Engineer: The target is a DUF4259 domain-containing protein from Pseudomonadota: MGAWSHEPFGNDTACDWAYELENQSDLGYIEATIDRALSEGEEYLEAPEGEEGIAAVEVIAQALGKGTQNDSYTESTLEWVLKVKPVITDELRAKALKFLEVVASENSELLELWCEDGDDSPWLATIESLKTAVSI

The starting design, our first reference, is an 89-residue minibinder: DLFRFVLTKGVIVRLKENFTEEEIREILEAIEEYLEELLLEGEELGGFYDVYKLISGSLIRVRIIVERFFDEEDRAYKYKVKIISFREV

Co-folded model of the target and the binder:
């Protein structure tokens, strides 16, 4: 079966998000995505907002030269990074790390979906790779 | 029962916001019918699938993940089916 994946760009929401990124010329869209996910995540972070946040963090990782996914689904975001050459501040890296803690928390639908059976989920491995990629 | 649906709180809420109870049953039945067809064709189920269902004139794509497990009580393999997302296409 052609499986969709646990990778940052392994779902429709992330790919739709990436399509809209093509219209952007700075980090504003990425920052707004993470800010919205953090705001929603104070109560219950729904899967779509979590998936967009993960996509935004993958692009931050790409801009740092530490992207965690490399396939046909990442072509447009890599092109965006190479074109825009965004400068990733320590403040944005810290915000990305805070989001990664929230998306892997008990108030996250994605955690509920992927970690039903405990700590051995491939999805959690993706989250940990992103934490490493954006850590100062 | 060969298939067991495991739904998150978020998916349940979003389904109820978009569909009637009867329409939700139709979606779940469409998923079961699709997976049964694959089994009859000899496929070993596991991983991600897209299932399409026409609901009130709109074509709905449902993205699922399927995981095989052994049911100790019935002494048979069965399938957990998680709904990841859905959208009109």
């Amino acid at each position: 079966m052609g499986a969709w994946s646990h990778e940052p760009f392994g779902n429709d929401t992330a790919c739709d998000w990436a399509y809209e990124l093509e219209n952007q010329s700075d980090l504003g869209y990425i920052e707004a995505t993470i800010d919205r996910a953090l705001s929603e995540g104070e109560e219950y972070l729904e899967a779509p907002e979590g998936e967009e946040g993960i996509a935004a963090v993958e692009v931050i990782a790409q801009a740092l030269g530490k992207g965690t996914q490399n396939d046909s689904y990442t072509e447009s975001t890599l092109e965006w990074v190479l074109k825009v050459k965004p400068v990733i501040t320590d403040e944005l890296r810290a915000k990305a790390l805070k989001f990664l803690e929230v998306v892997a928390s008990e108030n996250s639908e994605l955690l509920e979906l992927w970690c039903e059976d405990g700590d051995d989920s491939p999805w959690l491995a993706t989250i940990e790779s992103l934490k490493t990629a954006v850590s100062i | 029962d060969l298939f067991r649906f495991v739904l998150t709180k978020g998916v349940i809420v979003r389904l109820k916001e978009n569909f009637t109870e009867e329409e939700i049953r139709e979606i779940l039945e469409a998923i079961e019918e699709y997976l049964e067809e694959l089994l009859l064709e000899g496929e070993e189920l596991g991983g991600f699938y897209d299932v399409y269902k026409l609901i009130s004139g709109s074509l709905i794509r449902v993205r699922i993940i399927v995981e095989r497990f052994f049911d100790e009580e019935d002494r048979a393999y069965k399938y957990k089916v998680k709904i990841i997302s859905f959208r009109e296409v």

How does it sit?

Analyst: All structures and binding effects here are computed, not measured, and may be mistaken. Binder Phe48, Ile65 and Ile84 gather around target Trp114. Binder Arg14, Arg61, Arg63, Lys80, Lys82 and Arg87 pair with acidic target residues, while the backbone of the binder's first helix hydrogen-bonds to target Tyr44, Glu109 and Glu112.

Engineer: Binder Arg14, in that helix, forms salt bridges with target Glu46 and Glu109. Does R14Y impair binding?

Analyst: Yes, predicted binding is severely impaired. No reliable pose emerges, probably because neutral tyrosine cannot replace a positive charge between two acids.

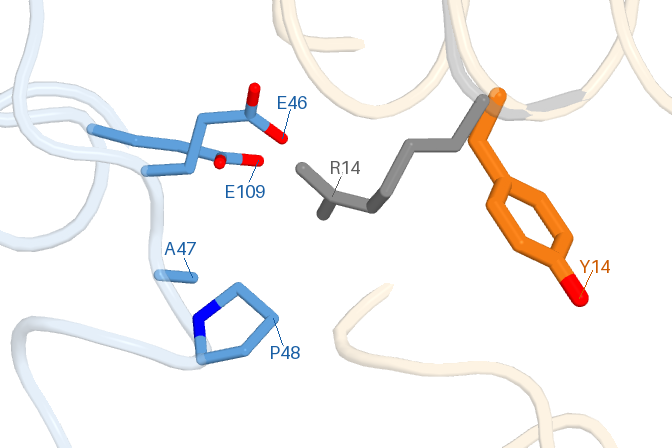
R14Y laid onto the reference pose, with the old side chain gray, the new one orange, and target Glu46, Ala47, Pro48 and Glu109 blue. Only one of the repeated predictions is pictured each time, with dashes for its possible hydrogen bonds; some don't hold up in repeat predictions, and the text doesn't count them.

Engineer: Binder Leu38, in helix two, has no stable target contact. Lys82, on strand four, touches target Leu113, hydrogen-bonds to its backbone and pairs with Glu116. Identify the impact of L38D+K82I.

Analyst: Predicted binding strength decreases sharply, and the pose is uncertain. Losing the lysine's polar contacts is a plausible cause, though this pair cannot separate the mutations.

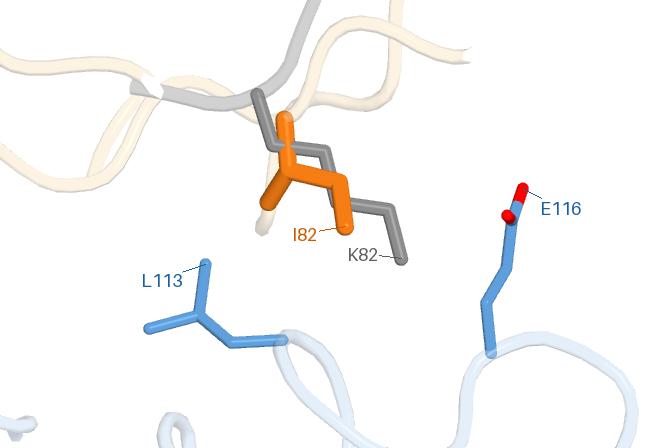
K82I beside target Leu113 and Glu116.

Engineer: Binder Gly10 bonds through its backbone to target Tyr44, and binder Arg87 pairs with target Asp16. Quick sanity check on G10I+R87G: gain, loss, or wash?

Analyst: A predicted loss, with no dependable pose. Isoleucine may crowd the start of the helix, or glycine may cost strand four both rigidity and a salt bridge.

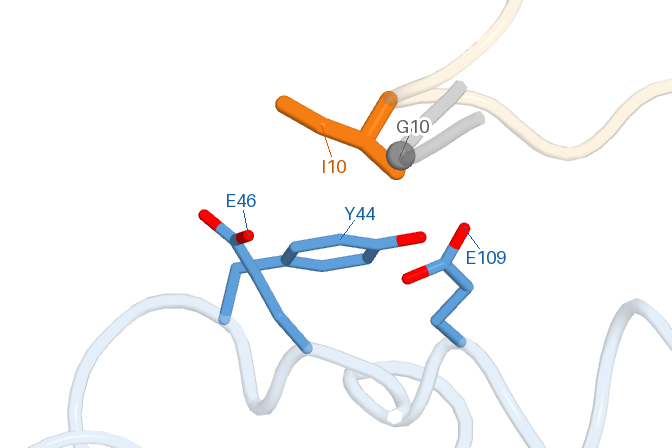
G10I with target Tyr44, Glu46 and Glu109.

Engineer: Binder Glu43 sits in a loop without lasting target contact. Is the E43V mutant going to bind worse?

Analyst: No, about equally in the predictions. Valine makes no lasting contact either, which likely explains it. The reference stays.

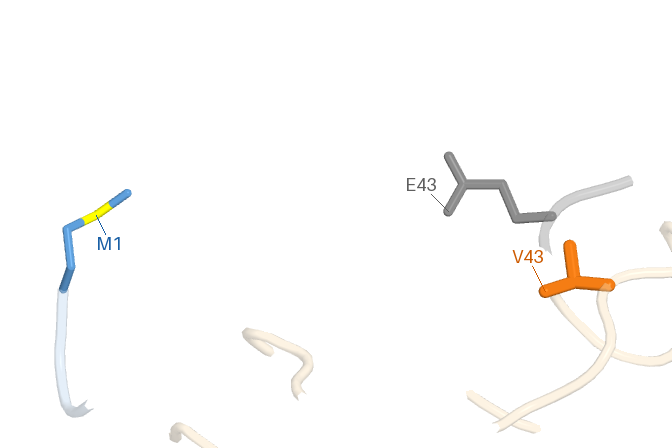
E43V with target Met1.

Engineer: Binder Val11 bonds through its backbone to target Glu109, while binder Lys82 holds target Leu113 and Glu116. Does V11Y+K82H impair binding?

Analyst: Yes, modelled binding suffers greatly, and the placement is unclear. Histidine is shorter than lysine and mostly neutral, so it may miss those partners; the bulky tyrosine could also contribute.

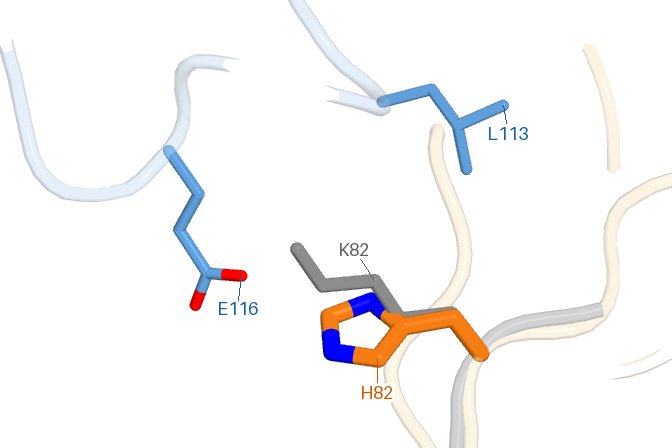
K82H laid onto the reference pose, with target Leu113 and Glu116.

Engineer: Back to binder Leu38, outside the interface. What is the impact of L38Q?

Analyst: Predicted binding strength is essentially unaffected. Glutamine also stays clear of the target, and the reference keeps leucine.

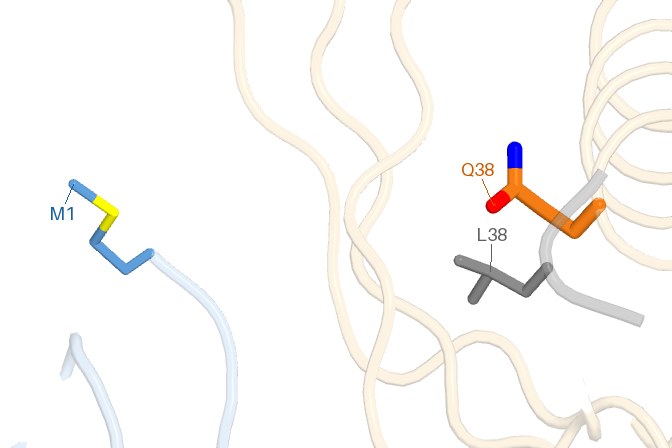
L38Q with target Met1.

Engineer: Binder Phe48, on strand two, rests against target Ala3, Trp4 and Trp114. Binder Arg61, on strand three, pairs with target Asp12. F48Y+R61K: gain, loss, or wash?

Analyst: A loss is predicted, without a trustworthy pose. Tyrosine's hydroxyl may suit that nonpolar patch poorly, or lysine may be an imperfect substitute for arginine.

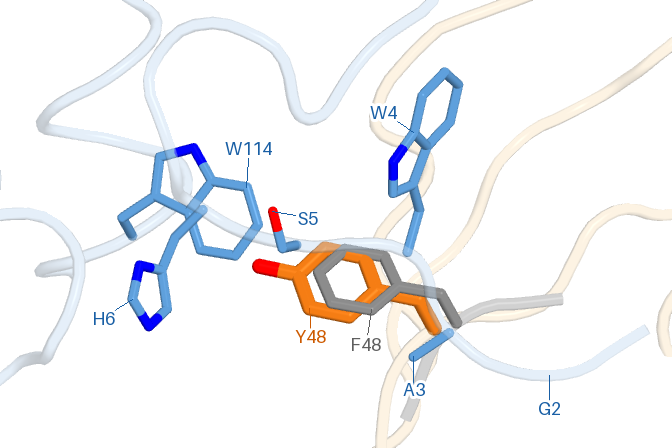
F48Y among target Gly2, Ala3, Trp4, Ser5, His6 and Trp114.

Engineer: Binder Thr8, in a loop, hydrogen-bonds to target Glu109 and touches Glu112 and Leu113. With binder Phe48 also changed at the tryptophan patch, will T8K+F48V bind worse?

Analyst: Yes, it is expected to bind far worse. Its contacts are uncertain, but lysine may disrupt threonine's close fit, and valine offers much less packing surface than phenylalanine.

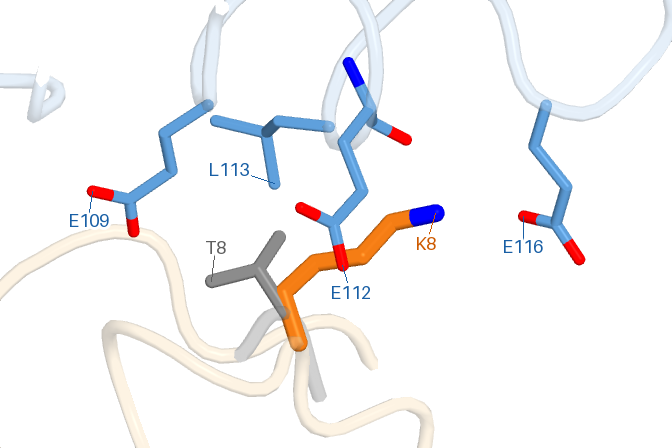
T8K laid onto the reference pose, with target Glu109, Glu112, Leu113 and Glu116.

Engineer: Does K82I alone, replacing the binder lysine that holds target Leu113 and Glu116, impair binding?

Analyst: Yes, predicted binding is badly impaired, with no settled pose. This mutation is enough to account for the L38D+K82I result. Isoleucine's side chain forms neither hydrogen bonds nor salt bridges, so nonpolar bulk seems insufficient here.

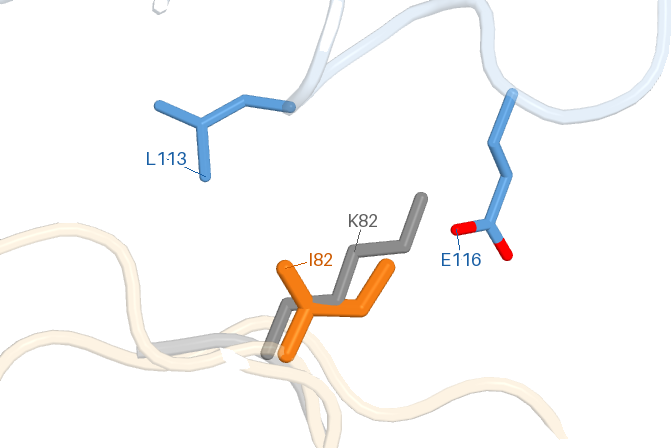
K82I with target Leu113 and Glu116.

Engineer: F48M+K82E replaces that lysine and the binder ring against target Trp4 and Trp114. Identify the impact.

Analyst: Computed binding strength falls steeply, leaving no reliable pose. Glutamate probably repels target Glu116, and losing the ring may add to the damage.

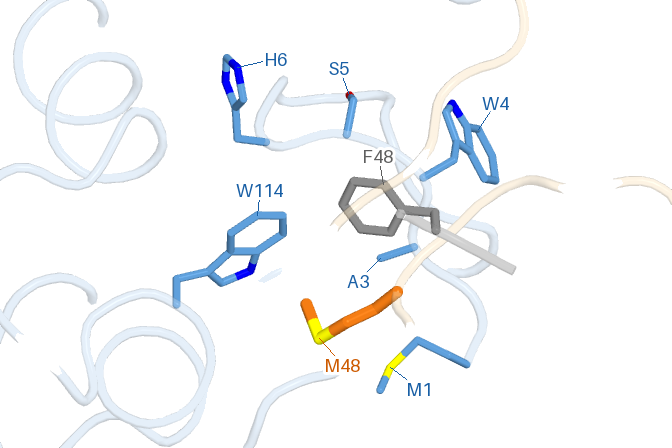
F48M among target Met1, Ala3, Trp4, Ser5, His6 and Trp114.

Engineer: Binder Arg63, on strand three, forms a salt bridge with target Asp12. Quick check on R63S: gain, loss, or wash?

Analyst: A large predicted gain, making this the new reference. Serine gives up the bridge and nestles against target Gly2. Binder Arg61 already serves Asp12, so a second arginine may have been mostly an obstruction. Consistent with a closer fit, binder Phe48 now also reaches target Ser5 and His6.

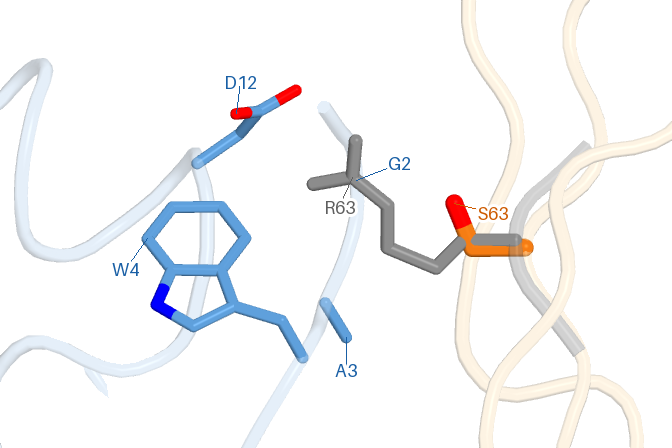
R63S with target Gly2, Ala3, Trp4 and Asp12.

Engineer: Binder Arg61 now touches target Met1 as well as Asp12, and binder Ile84, on strand four, meets target Ala3, Leu113 and Trp114. Will R61K+I84V bind worse?

Analyst: Yes, far worse by prediction. Both replacements keep those partners, and binder Arg87 even gains a bridge to target Asp12, so the contacts don't explain the drop.

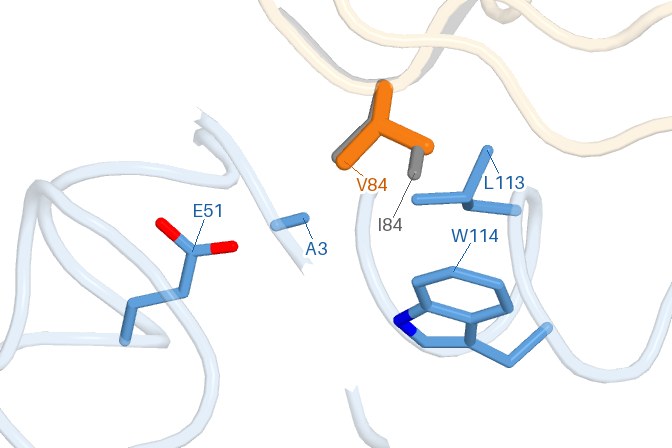
I84V with target Ala3, Glu51, Leu113 and Trp114.

Engineer: Binder Lys9 lies against target Tyr44 and Glu112, bonding to the latter through its own backbone. Binder Phe48 covers target Ala3 through His6, plus Trp114. Does K9Y+F48M impair binding?

Analyst: Yes, modelled binding is heavily impaired. Tyrosine retains only Tyr44. Methionine touches target Met1, Trp4 and Trp114 but loses Ala3, Ser5 and His6. Either loss could matter, and a new contact between binder Asp50 and target Met1 apparently fails to compensate.

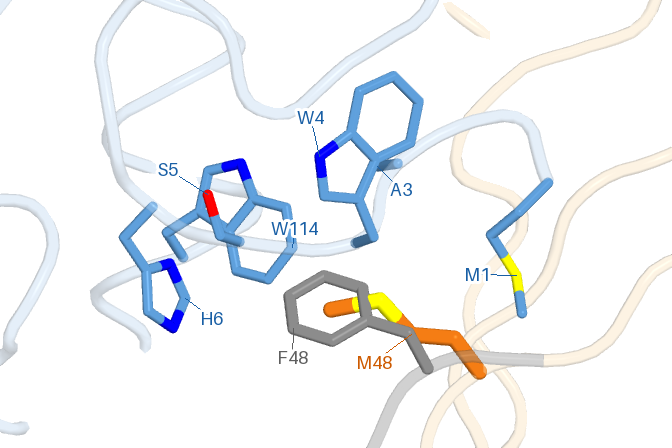
F48M with target Met1, Ala3, Trp4, Ser5, His6 and Trp114.

Engineer: Identify the impact of K9R, at the same binder position beside target Tyr44 and Glu112.

Analyst: Predicted binding strength is about unchanged. Arginine preserves the charge, the Tyr44 contact and the backbone bond, which probably suffices. The mutation is not carried forward here.

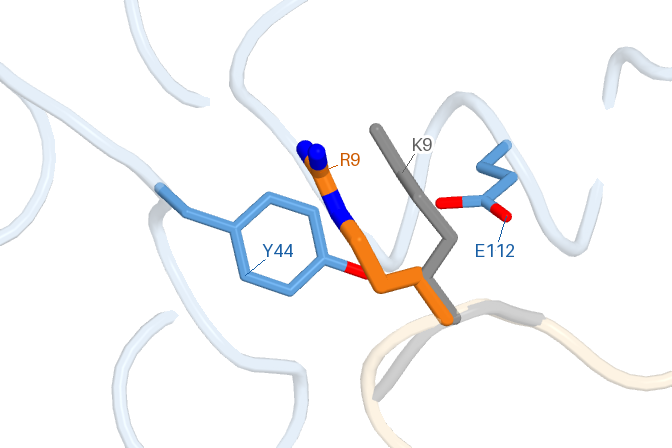
K9R with target Tyr44 and Glu112.

Engineer: In the binder's first helix, Val11 has its backbone bond to target Glu109, and Val13 has no regular partner. V11I+V13R: gain, loss, or wash?

Analyst: A predicted gain, and both join the reference. Binder Ile11 keeps the bond, Arg13 forms a salt bridge with target Glu46, and binder Arg87 gains one with target Asp12. The added charge plausibly helps on this acidic surface, though neither mutation is isolated.

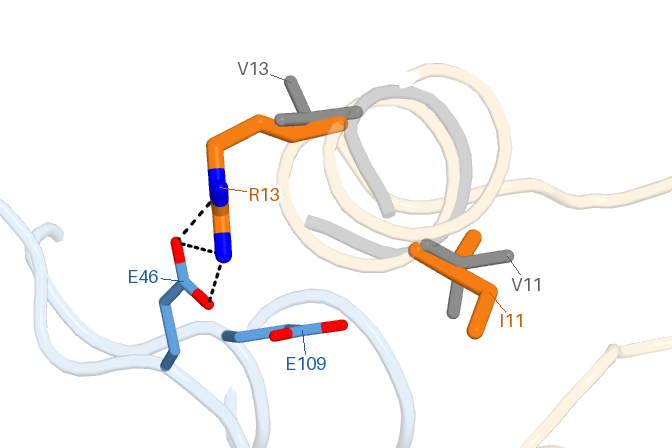
V11I+V13R with target Glu46 and Glu109.

Engineer: In this reference, binder Arg61 pairs with target Asp12, and binder Ile84 still meets target Ala3, Leu113 and Trp114. Is R61K+I84V going to bind worse here?

Analyst: Yes, it is predicted to be worse. Lysine keeps the bridge, but valine loses Ala3. Thinner packing may contribute, although this pair also fares poorly on the previous reference with that contact intact.

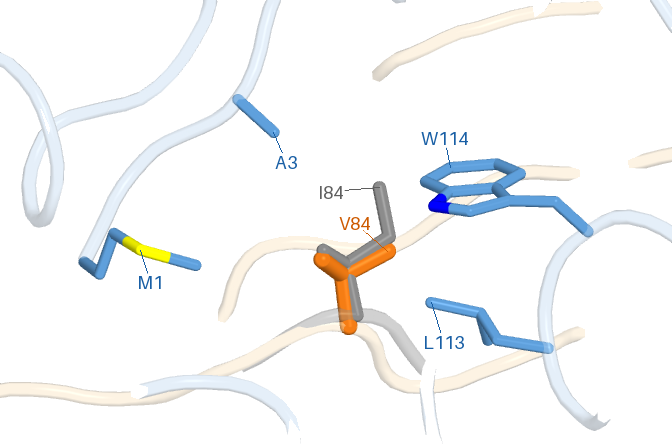
I84V with target Met1, Ala3, Leu113 and Trp114.

Engineer: Binder Lys9 contacts target Tyr44 and Glu112, and binder Ile65, on strand three, leans on target Trp114. Does K9R+I65Y impair binding?

Analyst: No, it improves predicted binding, and both are kept. Binder Arg9 adds a salt bridge with target Glu112, Tyr65 stays against Trp114, and binder Lys82 now touches that tryptophan too. The neutral result for K9R alone points toward tyrosine's broader ring, but the background differs, so credit remains uncertain.

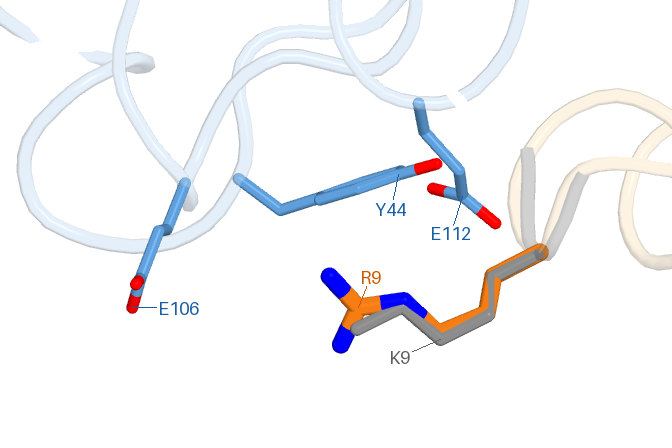
K9R with target Tyr44, Glu106 and Glu112.

Engineer: Which design ranks highest overall?

Analyst: K9R+V11I+V13R+R63S+I65Y, which has a confidently modelled interface and is predicted to bind far better than the start: DLFRFVLTRGIIRRLKENFTEEEIREILEAIEEYLEELLLEGEELGGFYDVYKLISGSLIRVSIYVERFFDEEDRAYKYKVKIISFREV

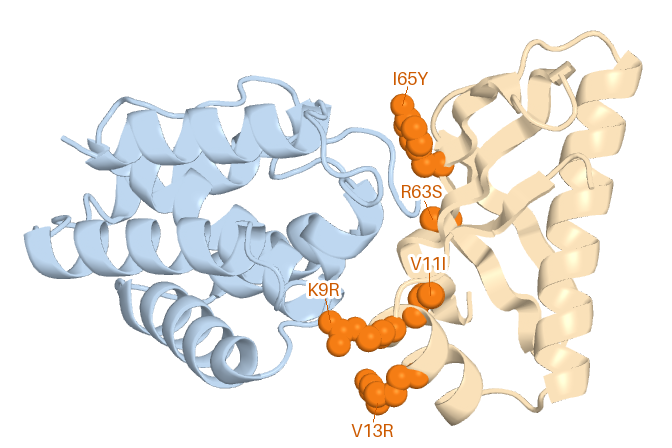
The whole final complex, with the target pale blue, the binder pale orange and the side chains that differ from the start as orange spheres.

Engineer: What does this target want from a binder?

Analyst: The predictions favor close packing around target Trp114, surrounded by well-placed positive charges. The binder's packing comes from aromatic Phe48 and Tyr65 and branched Ile84, though the evidence for each comes from paired mutations. The clearest needs are binder Arg14 between target Glu46 and Glu109, binder Lys82 at target Leu113 and Glu116, and a small residue such as serine at binder position 63, against target Gly2.

The favored binder also keeps Thr8, Gly10 and the first helix's backbone bonds, with arginines at 9, 13, 61 and 87 facing target acids. The predictions argue against removing the positive charge at 14 or 82 and, less firmly, against replacing Phe48 or combining R61K with I84V. They also disfavor arginine at 63, where a close fit appears to be worth more than another salt bridge.